# Mutating a minibinder against Thermus Cmr5

The target was Cmr5, a type III-B CRISPR module-associated protein from Thermus.

Target sequence: MRTRSQLWAQGAYERVKEAAQKGGTWAEDYQTMALKFPVLVRQAGLAQALAFVDSRGKEAHKRFLDDLAQVLGRKGGRELAEEALRAELLLYLRLTREVLQASGWFKRFAQALIEGAS

Starting binder sequence: QETISMFTLVTYFDYVMAKAKYKGKKLKEDSGPSKKLIKKVLKAVKNGTFTKDDLEKLTKSFPSEVDLANFAFAYRKKAAKELGDSFYDLNQ

The two are predicted to dock like this:
Amino acid sequence: MRTRSQLWAQGAYERVKEAAQKGGTWAEDYQTMALKFPVLVRQAGLAQALAFVDSRGKEAHKRFLDDLAQVLGRKGGRELAEEALRAELLLYLRLTREVLQASGWFKRFAQALIEGAS
Amino acid sequence: QETISMFTLVTYFDYVMAKAKYKGKKLKEDSGPSKKLIKKVLKAVKNGTFTKDDLEKLTKSFPSEVDLANFAFAYRKKAAKELGDSFYDLNQ
């Protein structure tokens, strides 16, 4: 039996590996967002970080957000962003913790599996 | 007495700010209370002496939801500046 964190790590690994296979500038953009996203949450808070990527991100950045949301059991990044905006306090606290934990796995795997990011 | 961690307080403040922005309010750090209050709260949280009662009193001391959100905005920026990237760490 796996812990929740182990399931998130496996989901993140599989998705980052797929992103790496695309290669080129697209994979570099994906990696860039995977590396930056935990910092965005820490600096701006959950709701603003999600909204920023959902509204302003490149296609690869939005794919990263979709991948993160799916690991967390949501359909995609837009749904997760809307959920954070409408959440009551207890859900907002849980989402923040879960997003930070799962995005940490994405960051680690993006560093390990994707070459050439700046 | 139950104490409030940095993670919990910052998340609560992010929640307050998000709700204010969702209602269309603009937040400005120069509209908040004195830097002395921010430093006092930050020190108490760092030292593990900021309680739920302290949070309730702090929240009630603001005349409006927007004033509380402006304080939250200013507090967050100060915490990040003084404590760096780790001020909001899951390892608390």

Every structure and outcome here is a computed prediction, with no experiment behind it.

## Phe7 to Asp

Mutating the binder's Phe7 to Asp was a large setback for predicted binding. From helix 1, the phenyl ring had rested against the target's Thr96, Arg97 and Leu100, while the mutant could not be placed reliably at all. A short, charged side chain was probably a poor substitute for that broad nonpolar surface, so the starting design remained the template.

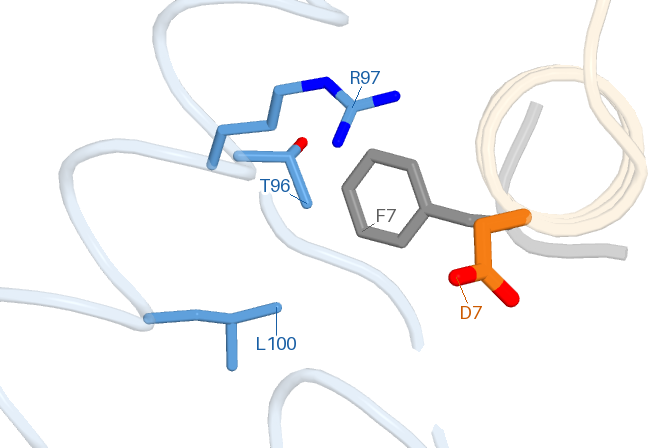
Phe7 to Asp, with the old side chain in gray, the new one in orange, and the target's Thr96, Arg97 and Leu100 in blue. Each close-up shows one of several predicted models, with close polar atoms joined by dashes; some don't hold up in repeat predictions, and the text doesn't count them.

## Met17 to Ile

The thing to know about Met17 to Ile is that it weakened the predicted interaction. Methionine, in helix 1, had made no consistent contact, and isoleucine only grazed the target's Gln48. Elsewhere, the binder's Leu90 lost touch with the target's Arg97 and Leu100, suggesting an indirect cost. Met17 stayed.

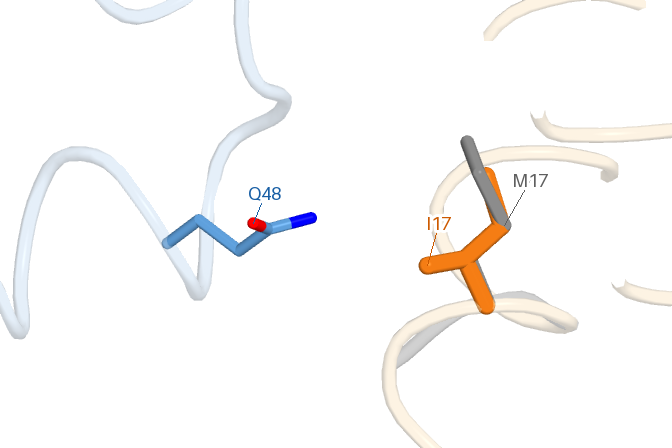
Met17 to Ile beside the target's Gln48.

## Phe7 to Tyr

Phe7 to Tyr fell far behind the template in predicted binding. Tyrosine adds only a hydroxyl to the ring, yet no trustworthy complex emerged. The spot against the target's Thr96, Arg97 and Leu100 may have lacked either room or a hydrogen-bonding partner for that group. The mutation was dropped.

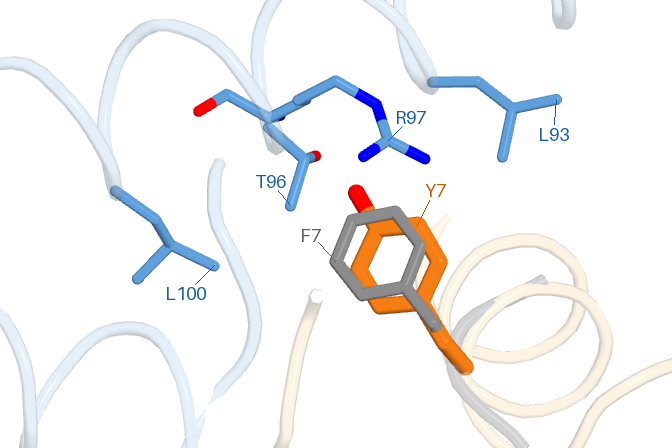
Phe7 to Tyr with the target's Leu93, Thr96, Arg97 and Leu100.

## Ala18 to Phe

With Ala18 mutated to Phe, predicted affinity fell. The small helix 1 alanine had brushed the target's Ala47 and Tyr92. Phenylalanine leaned on Ala47 and Leu85, but the binder's Leu90 came away from the target's Leu100. The extra bulk may have shifted how the binder sat, and alanine was retained.

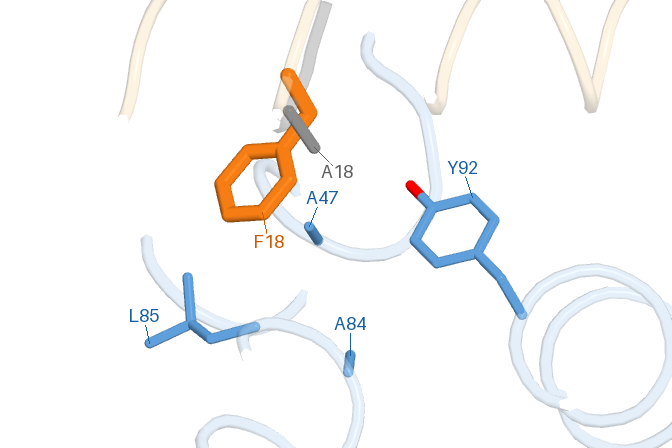
Ala18 to Phe among the target's Ala47, Ala84, Leu85 and Tyr92.

## Arg76 to Lys

Arg76 to Lys amounted to an improvement in predicted binding. Arginine, in helix 4, had hydrogen-bonded to the backbone of the target's Arg42 and Gln43 and also lain against Gln43. Lysine kept the bonds without that packing. The binder's Tyr88 picked up Gln43, while its Leu90 lost the target's Arg97.

Backbone carbonyls are good partners for a positive group, and lysine's compact tip may have fitted them more comfortably. This mutant became the template.

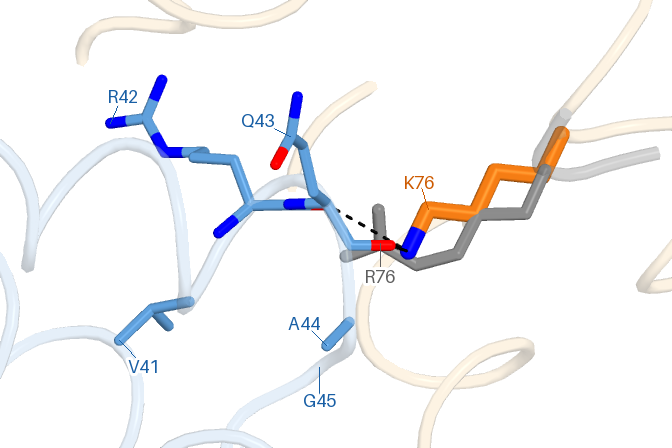
Arg76 to Lys next to the target's Val41, Arg42, Gln43, Ala44 and Gly45.

## Thr11 to Val

Thr11 to Val strengthened the modelled interaction. Both versions of this helix 1 residue nestled against the target's Tyr92, Leu93 and Thr96, and the mutant also showed the binder's Tyr22 touching the target's Leu85. Valine is nearly threonine's shape, with a methyl in place of the hydroxyl, which likely suited this largely nonpolar patch. Val11 joined Lys76 in the template.

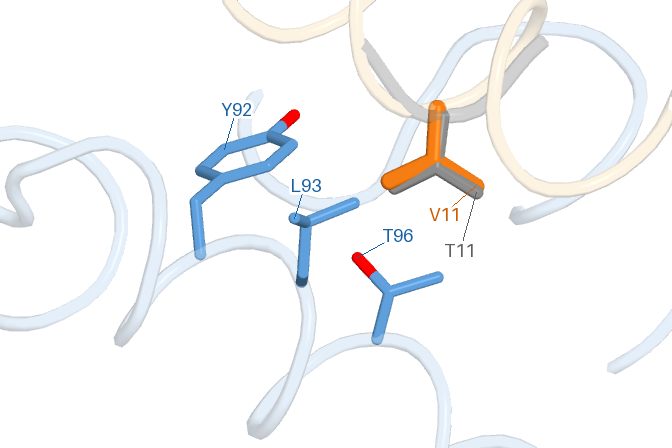
Thr11 to Val against the target's Tyr92, Leu93 and Thr96.

## Lys76 to Ser

Against the template, Lys76 to Ser was a steep regression in predicted binding. The hydrogen bonds to the backbone of the target's Arg42 and Gln43 vanished, as did the contact between the binder's Tyr88 and Gln43. Serine can donate a hydrogen bond, but was presumably too short to reach. Lysine stayed.

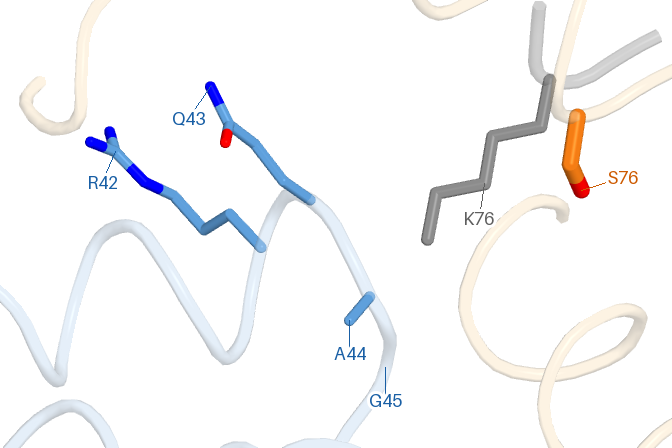
Lys76 to Ser near the target's Arg42, Gln43, Ala44 and Gly45.

## Lys76 to Arg

When Lys76 went back to Arg, now alongside Val11, predicted affinity dropped sharply. Arginine made the same backbone bonds to the target's Arg42 and Gln43 and added packing against Gln43, so the contacts do not explain the loss. The direction did agree with the earlier comparison of these two residues, and lysine was kept.

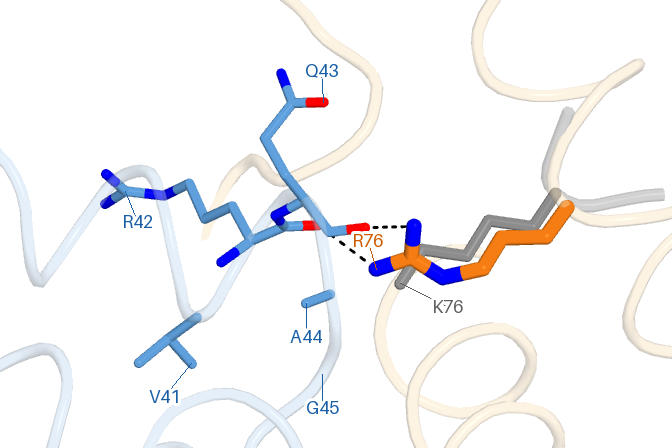
Lys76 to Arg with the target's Val41, Arg42, Gln43, Ala44 and Gly45.

## Phe7 to Leu

The verdict on Phe7 to Leu was a major predicted setback. In the current template, the ring lay against the target's Arg42 and Leu100, whereas leucine only skimmed Arg42. Being hydrophobic was apparently not enough without the ring's reach and flat face. The template did not change.

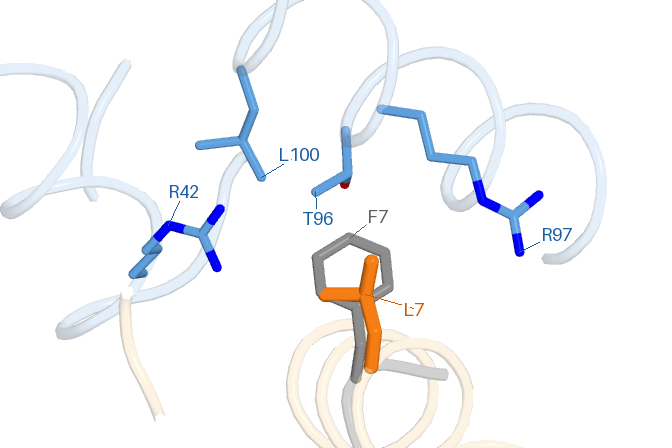
Phe7 to Leu among the target's Arg42, Thr96, Arg97 and Leu100.

## Phe7 to Gln

Phe7 to Gln greatly weakened the predicted interaction. The ring's contacts with the target's Arg42 and Leu100 disappeared, and glutamine found no lasting partner. A flexible, polar amide probably had little to offer a surface that favored nonpolar packing, so phenylalanine remained.

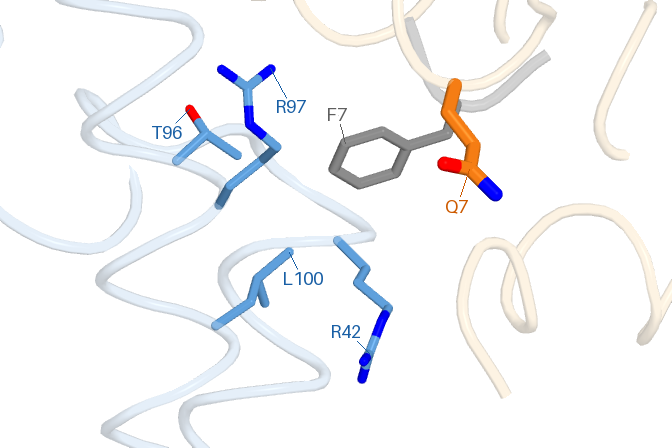
Phe7 to Gln with the target's Arg42, Thr96, Arg97 and Leu100.

## Lys76 to Glu

Lys76 to Glu ranked far below the template in predicted binding. Where lysine had bonded to the backbone of the target's Arg42 and Gln43, the mutant gave no dependable binding arrangement. A carboxylate has no hydrogen to donate and would likely be repelled by carbonyl oxygens. The mutation was discarded.

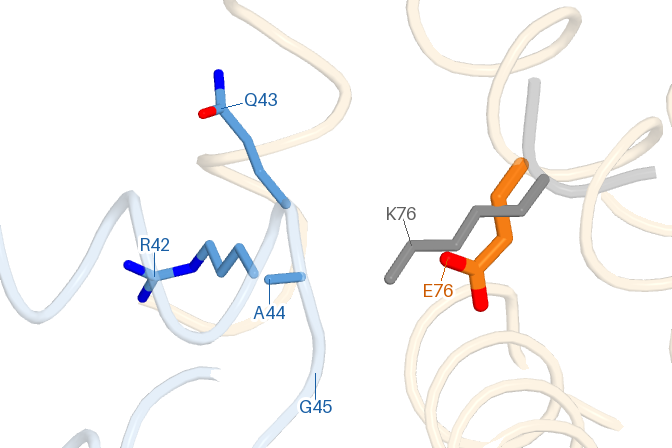
Lys76 to Glu beside the target's Arg42, Gln43, Ala44 and Gly45.

## Val11 to Tyr

Mutating Val11 to Tyr sent predicted affinity down steeply. Tyrosine still met the target's Leu93 and Thr96 but lost Tyr92. The binder's Phe7 also let go of the target's Leu100, and its Lys76 lost the backbone bond to Arg42. The ring was probably too big for valine's niche and disturbed these other anchors. Val11 stayed.

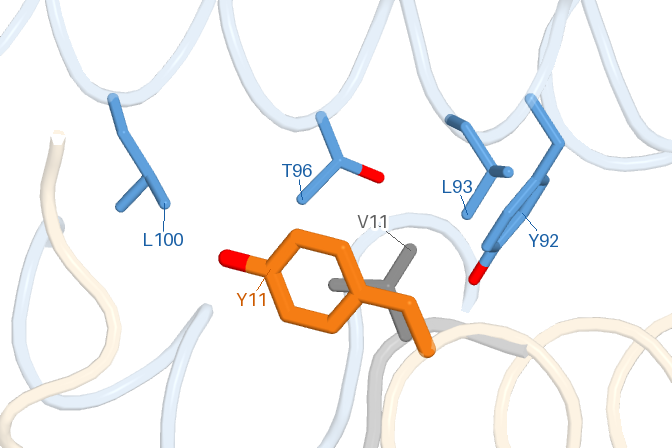
Val11 to Tyr against the target's Tyr92, Leu93, Thr96 and Leu100.

## Leu90 to Asp

Leu90 to Asp came out as a roughly neutral change in predicted binding. By this stage the leucine, in a loop near the binder's C-terminus, only grazed the target's Arg42, and aspartate made no persistent contact. There was seemingly little to lose here, and the template kept leucine.

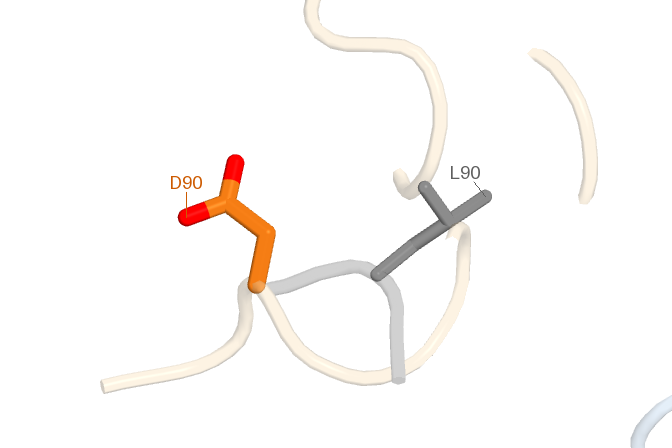
Leu90 to Asp, with the old binder overlaid on the new pose and no target residue near enough to draw.

## Phe7 to Glu

Phe7 to Glu severely weakened the modelled interaction. Phenylalanine had pressed against the target's Arg42 and Leu100, but glutamate held on to nothing consistently. Although the target's Arg42 and Arg97 were nearby, no stable salt bridge formed, which suggested that the ring's shape and nonpolar surface mattered more here than opposite charge. Phe7 was retained.

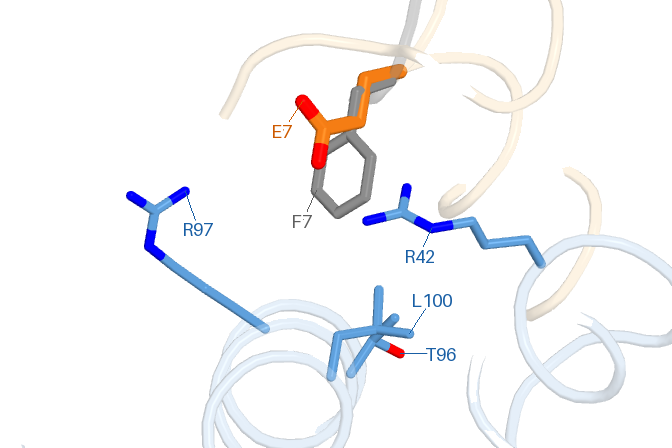
Phe7 to Glu among the target's Arg42, Thr96, Arg97 and Leu100.

## Ala80 to Leu

Ala80 to Leu moved ahead of the template in predicted binding. Alanine, in helix 4, had no regular contact, but leucine reached the target's Arg42. The binder's Phe87 gained Arg42 and Leu100 and its Thr8 gained Leu93, although its Tyr88 left the target's Gln43.

Arginine has a nonpolar stem beneath its charged tip. Leucine may have covered some of that surface and helped the neighboring binder loop settle. This mutant became the template.

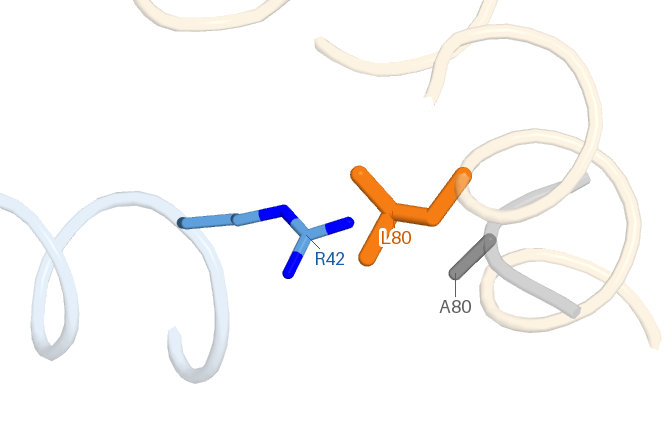
Ala80 to Leu beside the target's Arg42, with the old binder overlaid on the new pose.

## Gly84 to Ala

When Gly84 became Ala, predicted affinity plunged. The glycine, in the loop after helix 4, had only brushed the target's Arg42, and alanine made no reliable contact. The larger changes came elsewhere, as the binder's Thr8, Leu80 and Tyr88 lost the target's Leu93, Arg42 and Pro38, respectively.

Glycine can adopt backbone angles that strain other residues, so even one added methyl may have reshaped the loop and displaced its neighbors. Gly84 stayed.

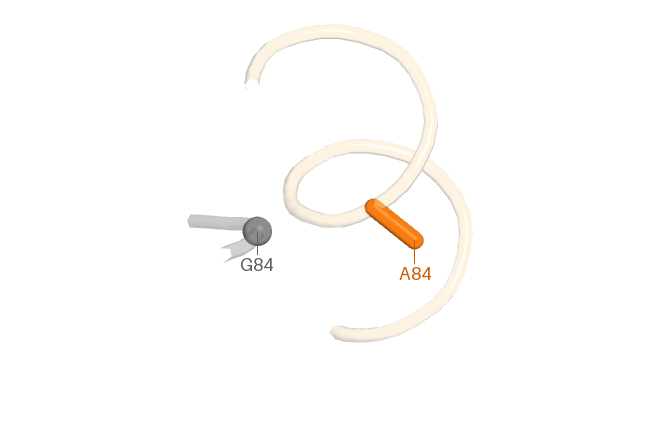
Gly84 to Ala, with the old binder overlaid on the new pose and no target residue within drawing range.

## The final design

The best design carried three mutations: Arg76 to Lys, Thr11 to Val and Ala80 to Leu. Its predicted binding was far better than that of the starting design, and its interface was modelled with confidence.

Final binder sequence: QETISMFTLVVYFDYVMAKAKYKGKKLKEDSGPSKKLIKKVLKAVKNGTFTKDDLEKLTKSFPSEVDLANFAFAYKKKALKELGDSFYDLNQ

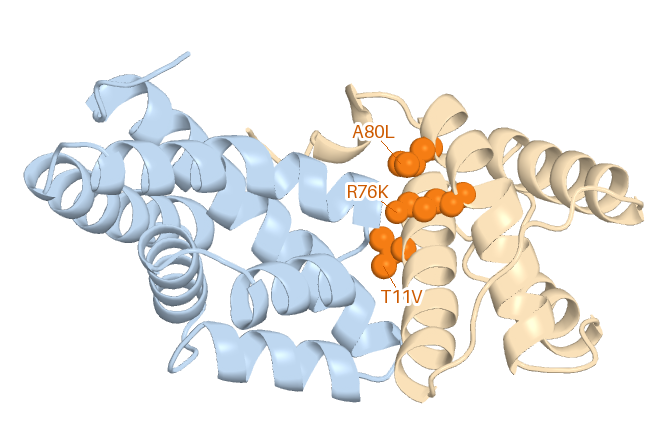
The whole final complex, with the target in pale blue, the binder in pale orange, and the side chains that differ from the start as orange spheres.

## What Cmr5 wants from a binder

Along the binder's helix 1, the predictions favored closely fitted nonpolar side chains. Position 7, which ended up against the target's Arg97 and Leu100, preferred phenylalanine by a wide margin over every alternative tried. Position 11 did best with a compact valine against the target's Tyr92, Leu93 and Thr96.

The same helix supplied contacts that mutation never tested. The binder's Tyr12 and Tyr15 rested on the target's Leu89, Tyr15 also hydrogen-bonded to the target's Glu88, and the binder's Lys19 bonded to the backbone of the target's Leu85 and Ala87.

Around the target's Arg42 and Gln43, the predictions favored lysine at binder position 76 to bond with the backbone, and leucine at 80 to pack against Arg42 alongside the binder's Phe87 and Tyr88. They also favored keeping glycine at 84, probably for the shape of the loop.

The changes to avoid, by these predictions, were polar, acidic or smaller replacements at 7, bulky rings at 11 and 18, isoleucine at 17, serine, glutamate or arginine at 76, and alanine at 84.